Target, a BolA family transcriptional regulator from Roseibium hamelinense: MSVKKTIETKLQEQFAPVHLNVIDESENHRGHGGWREGGETHFRVQIASTAFDGMSRVNRHRAINDVLAQELQDGVHALAIEARSPDEPDTRIR

Starting antibody Fv, numbered sequentially along each chain: VH: QVQLVQSGAEVKKPGSSVKVSCKASGGSGSSSTIIWVRQAPGQGLEWMGRILTLIDNANYAQKFQGRVTITADKSTTTAYMELSSLRSEDTAVYYCARGVPISLTSVIIDWGQGTLVTVSS VL: DIQMTQSPSTLSASVGDRVTITCRASQSVEEFVAWYQQKPGKAPKLLIYKASSLQSGVPSRFSGSGSGTEFTLTISSLQPDDFATYYCQQLYKSPLTFGQGTKLEIK

All structures and effects on binding were computed, and none was measured.

## Trial 1

VH Thr33Gln/Thr105Gly changed CDR-H1 and CDR-H3, where Thr33 had grazed target Glu13 and Thr105 had grazed target Ala16 and Pro17. The variant was predicted to bind far more strongly and became the working design.

Gln33 made no steady contact, but Gly105 formed a backbone-to-backbone hydrogen bond with target Pro17. VH Ser103 gained a backbone hydrogen bond to target Gln12 and VH Leu104 packed against target His19, while VH Ser32 and Pro101 lost contacts. Glycine may have let the loop settle closer, though neither replacement was tested alone.

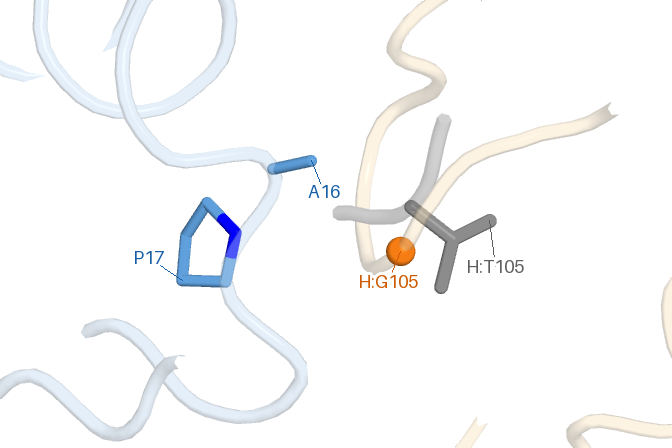
VH Thr105Gly beside target Ala16 and Pro17, with the old side chain gray, the new one orange and target residues blue. These views use one predicted model apiece and draw its polar contacts as dashes; only those that persist from model to model count as bonds in the text.

## Trial 2

VL Ser94Thr altered a CDR-L3 residue lightly touching target Thr50 and Asp53. The predicted outcome for engagement was essentially no change, and Ser94 stayed. Threonine hydrogen-bonded to target Asp53, perhaps gaining little over the bonds water could supply.

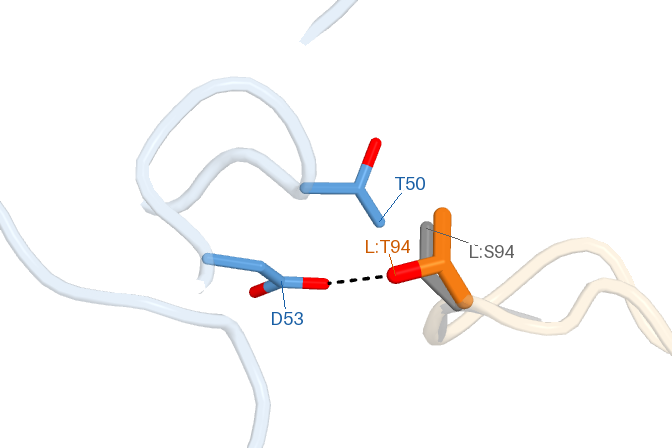
VL Ser94Thr with target Thr50 and Asp53.

## Trial 3

VH Asn57Tyr/Ser103Tyr came with VL Tyr92Gly. Asn57, in CDR-H2, had brushed target Ala51 and Met55, Ser103 had bonded to target Gln12, and Tyr92 had packed against target Val18 and Pro86. When modeled, the complex was greatly destabilized, and the set was dropped.

The pose shifted. Tyr57 packed against target Met55, but Tyr103 had no steady contact and Gly92 only grazed the target. Losing the VL ring and the CDR-H3 hydrogen bond could both have contributed.

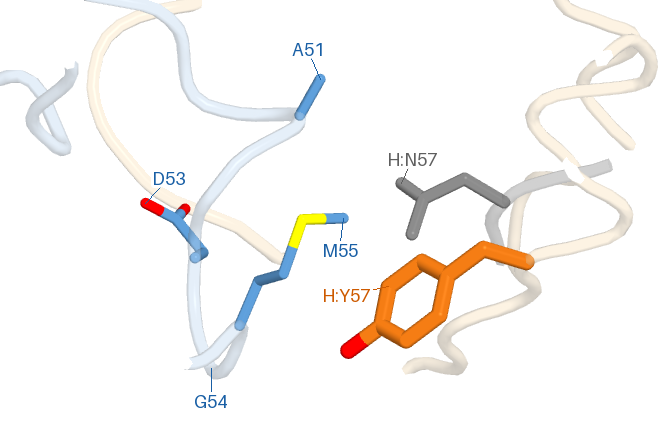
VH Asn57Tyr with target Ala51, Asp53 and Met55.

## Trial 4

VL Lys93Ser shortened a CDR-L3 side chain resting against target Asp87. The target was then expected to be bound better than by the working design, so the replacement was kept. Serine only skimmed target Thr50, Pro86 and Asp87, and the contacts did not explain the gain.

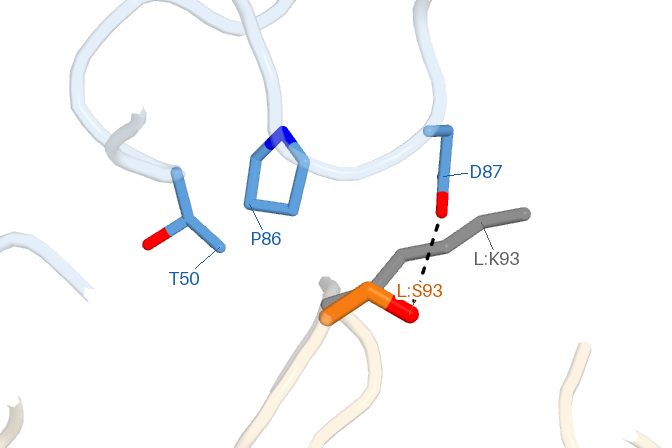
VL Lys93Ser with target Thr50, Pro86 and Asp87.

## Trial 5

VH Leu54Gly came with VL Glu30Tyr/Leu96His. Leu54 had packed against target Gln14, Glu30 in CDR-L1 had packed against and hydrogen-bonded to target His19, and Leu96 had no steady contact. The variant was predicted to bind more strongly, and all three were carried forward.

Gly54 only grazed target Gln14, Tyr30 had no steady partner, and His96 brushed target Thr50. The old contacts were evidently dispensable, but the source of the gain was unclear.

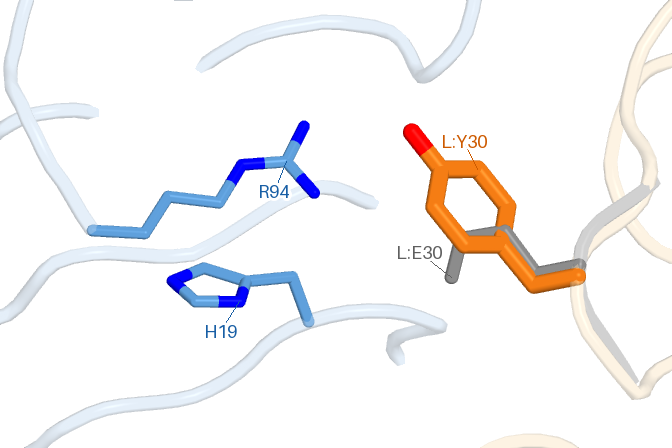
VL Glu30Tyr with target His19 and Arg94.

## Trial 6

VH Gly54Thr came with VL Ser93Gly/Ser94Asp. In the current working design, Gly54 grazed target Gln14, Ser93 hydrogen-bonded to target Asp87, and Ser94 packed against target Thr50. The computed outcome was a large loss of engagement, and none was kept.

Thr54 and Asp94 hydrogen-bonded to target Gln14 and Thr50, respectively. However, Gly93 lost the bond to Asp87, VH Leu52 left target Phe15, and Asp94 lay near target Asp53. Repulsion between those carboxylates was one plausible cost.

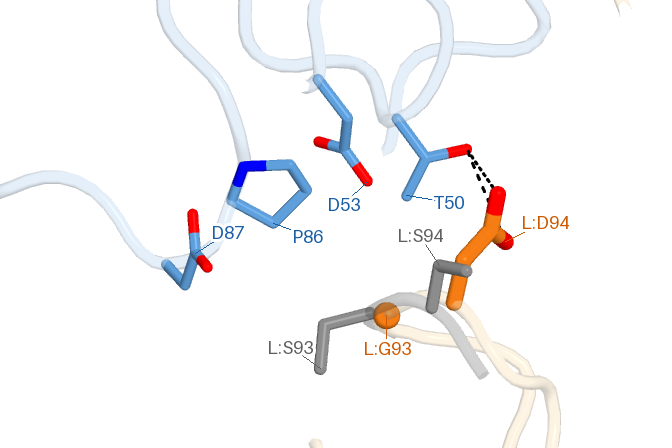
VL Ser93Gly/Ser94Asp with target Thr50, Asp53, Pro86 and Asp87.

## Trial 7

VH Ser106Asn changed a CDR-H3 residue in marginal contact with target Ala16. The modeled complex was about as stable as before, and Ser106 remained. Asparagine was equally peripheral, which probably explained the tolerance, although VH Ser31 gained a hydrogen bond to target Gln14.

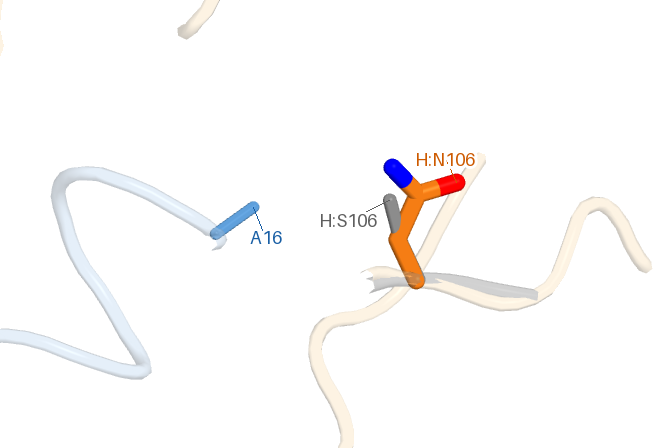
VH Ser106Asn with target Ala16.

## Trial 8

VH Ser103Asp put a charge on the residue whose backbone bonded to target Gln12. The target was predicted to be bound about as well as by the working design, which stood. Aspartate preserved that bond, suggesting that the backbone mattered most here. VH Ser31 again bonded to target Gln14.

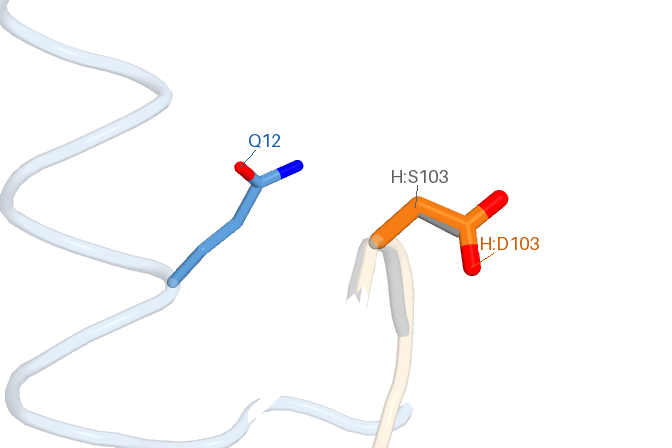
VH Ser103Asp with target Gln12.

## Trial 9

VH Ile102Ser came with VL Ser94His. Ile102 had grazed target Gln12, and Ser94 had packed against target Thr50. The variant was expected to bind less strongly and was set aside.

Ser102 remained peripheral. His94 kept the packing and added a hydrogen bond to Thr50, but VH Asn59 lost its bond to target Asp53. The ring may have crowded that patch, though its effect was not isolated.

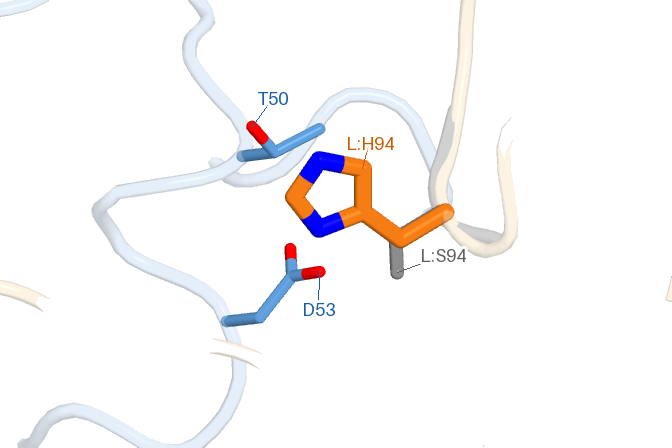
VL Ser94His with target Thr50 and Asp53.

## Trial 10

VH Leu104Phe came with VL Tyr92Leu. Leu104 had packed along the target strand at Val18, His19 and Leu20. Tyr92 had packed against target Val18 and Pro86 and hydrogen-bonded to the Pro86 backbone. Predicted engagement fell sharply, and both were discarded.

Phe104 only skimmed the strand, while Leu92 kept the packing without the hydrogen bond. VH Asn59 also lost its bond to the target Thr50 backbone. Hydrophobicity alone apparently could not substitute for shape.

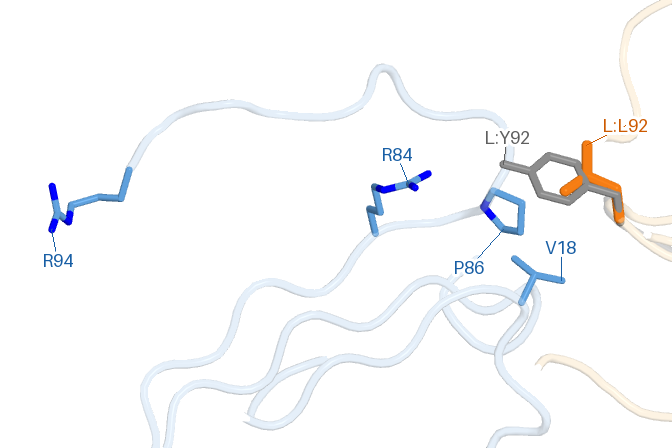
VL Tyr92Leu with target Val18, Arg84, Pro86 and Arg94.

## Trial 11

VH Gly105Ala came with VL Ser94Glu. Gly105 had made the backbone bond to target Pro17, and Ser94 had rested against target Thr50. The modeled complex was severely destabilized, and the pair was dropped.

No reliable pose emerged. A methyl group might have obstructed the close backbone approach, or glutamate might have repelled target Asp53.

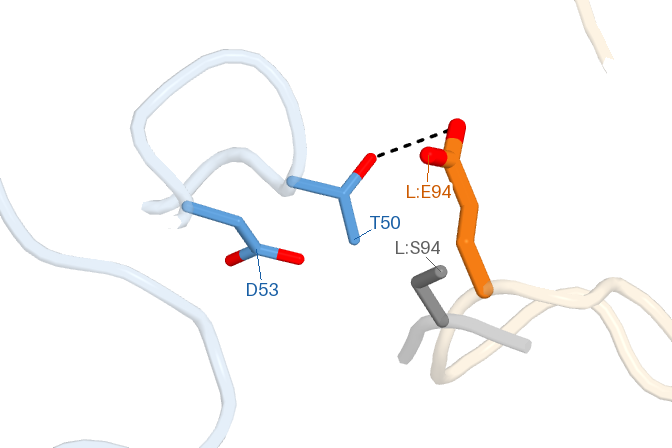
VL Ser94Glu with target Thr50 and Asp53.

## Trial 12

VH Ile55Phe enlarged a CDR-H2 residue packed against the target helix at Gln14 and Phe15. The target was predicted to be bound worse than by the working design, so Ile55 stayed.

Phenylalanine kept both contacts, and VH Arg50 and Pro101 gained others. However, VH Leu52, Asn57 and Asn59 lost contacts with target Phe15, Ala51 and Thr50, respectively. The larger ring probably displaced its neighbors.

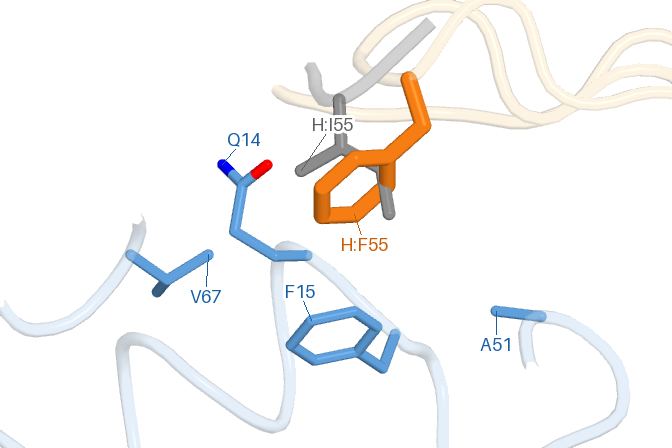
VH Ile55Phe with target Gln14, Phe15, Ala51 and Val67.

## Trial 13

VH Ile55Glu placed an acid at the same contact with target Gln14 and Phe15. The variant was predicted to bind far less strongly and was not kept. Its placement on the target was uncertain, but a carboxylate would likely be costly to bury against a phenyl ring.

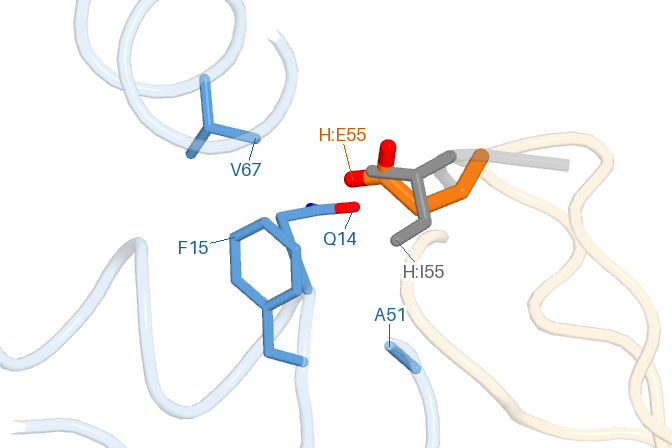
VH Ile55Glu laid onto the working design's pose, with target Gln14, Phe15, Ala51 and Val67.

## Trial 14

VL Phe32Tyr added a hydroxyl to the CDR-L1 ring packed against target Val18. The computed outcome was a loss of engagement, and Phe32 remained. Tyrosine kept the packing and hydrogen-bonded to the Val18 backbone. That bond may not have repaid the cost of stripping water from the hydroxyl.

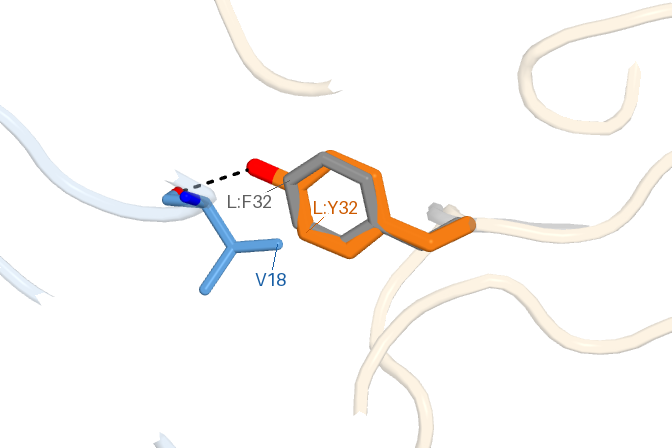
VL Phe32Tyr with target Val18.

## Trial 15

VH Leu104Val shortened the side chain lying across target Val18, His19 and Leu20. When modeled, the complex was destabilized, and Leu104 was retained. Valine packed only against Val18, presumably lacking the reach to cover the strand.

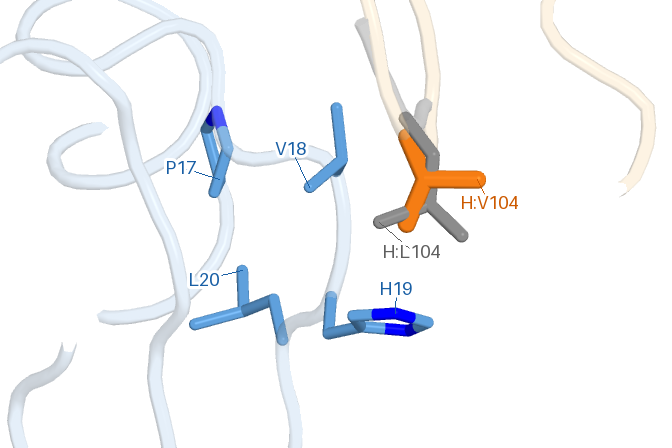
VH Leu104Val with target Pro17, Val18, His19 and Leu20.

## Trial 16

VL Ser93Lys restored the original residue where serine hydrogen-bonded to target Asp87. The target was expected to be bound about as well as by the working design, which stayed unchanged.

Lysine packed against target Pro86 and Asp87 and formed a salt bridge with Asp87, while VL Tyr92 lost its bond to the Pro86 backbone. These changes may have canceled out. Serine's earlier advantage therefore seemed to depend on its surroundings.

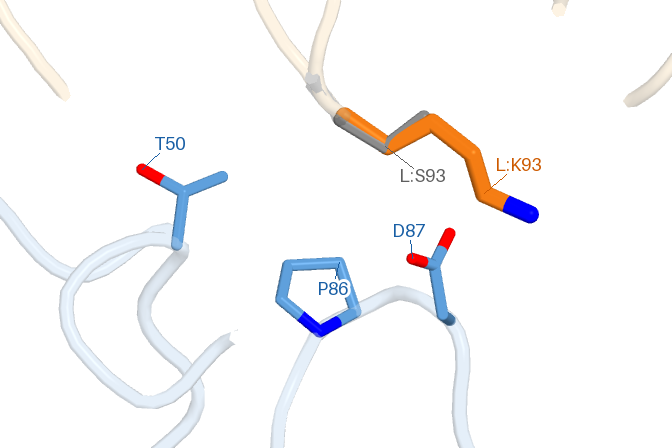
VL Ser93Lys with target Thr50, Pro86 and Asp87.

## Trial 17

VH Pro101Val changed a CDR-H3 residue packed against target Glu13. The variant was predicted to bind about as strongly, and Pro101 stayed. Valine packed against target Gln12 and Ala16 instead, apparently an even trade, although VL Tyr92 again lost its hydrogen bond to target Pro86.

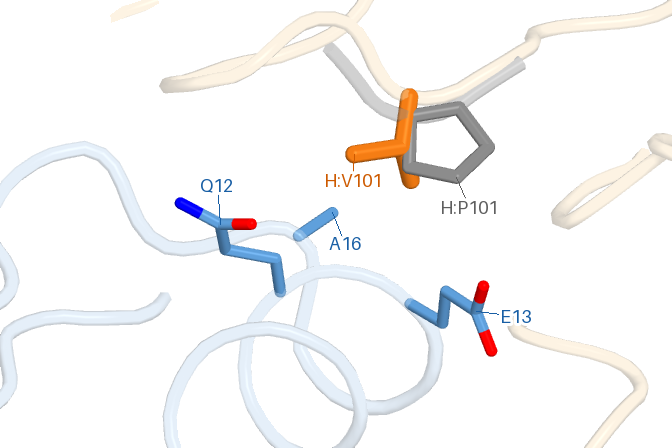
VH Pro101Val with target Gln12, Glu13 and Ala16.

## Final design

The best design came from trial 5 and carried VH Thr33Gln/Leu54Gly/Thr105Gly and VL Glu30Tyr/Lys93Ser/Leu96His. It was predicted to bind far better than the start, with a confidently modeled interface.

Final sequence: VH: QVQLVQSGAEVKKPGSSVKVSCKASGGSGSSSQIIWVRQAPGQGLEWMGRILTGIDNANYAQKFQGRVTITADKSTTTAYMELSSLRSEDTAVYYCARGVPISLGSVIIDWGQGTLVTVSS VL: DIQMTQSPSTLSASVGDRVTITCRASQSVYEFVAWYQQKPGKAPKLLIYKASSLQSGVPSRFSGSGSGTEFTLTISSLQPDDFATYYCQQLYSSPHTFGQGTKLEIK

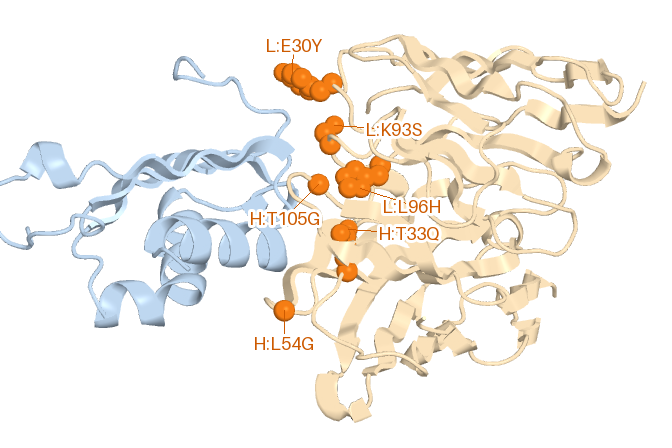
The whole final complex, with the target pale blue, the binder pale orange and side chains differing from the start as orange spheres.

## What the predictions favored

The predictions favored a close CDR-H3 fit, with backbone hydrogen bonds from VH Ser103 to target Gln12 and from VH Gly105 to target Pro17. Leucine at VH 104 covered target Val18 through Leu20, where valine fell short. Target Val18 also suited the aromatic rings of VL Phe32 and Tyr92, with phenylalanine preferred to tyrosine at 32.

Target Phe15 was covered by aliphatic side chains at VH 52 and 55, and isoleucine at 55 outperformed both a ring and an acid. Polar VH Arg50, Asn57 and Asn59 bonded to the patch formed by target Thr50, Ala51 and Asp53. Beside it, serine or threonine suited VL 94, while serine or lysine at VL 93 could pair with target Asp87.

The clearest things to avoid were bulk or negative charge at VH 55 and a shorter side chain at VH 104. Acids or histidine at VL 94, alanine at VH 105, phenylalanine at VH 104 and removal of VL Tyr92 were also suspect, though each was tried only in combination. An added hydrogen bond or salt bridge was not by itself enough to improve predicted binding.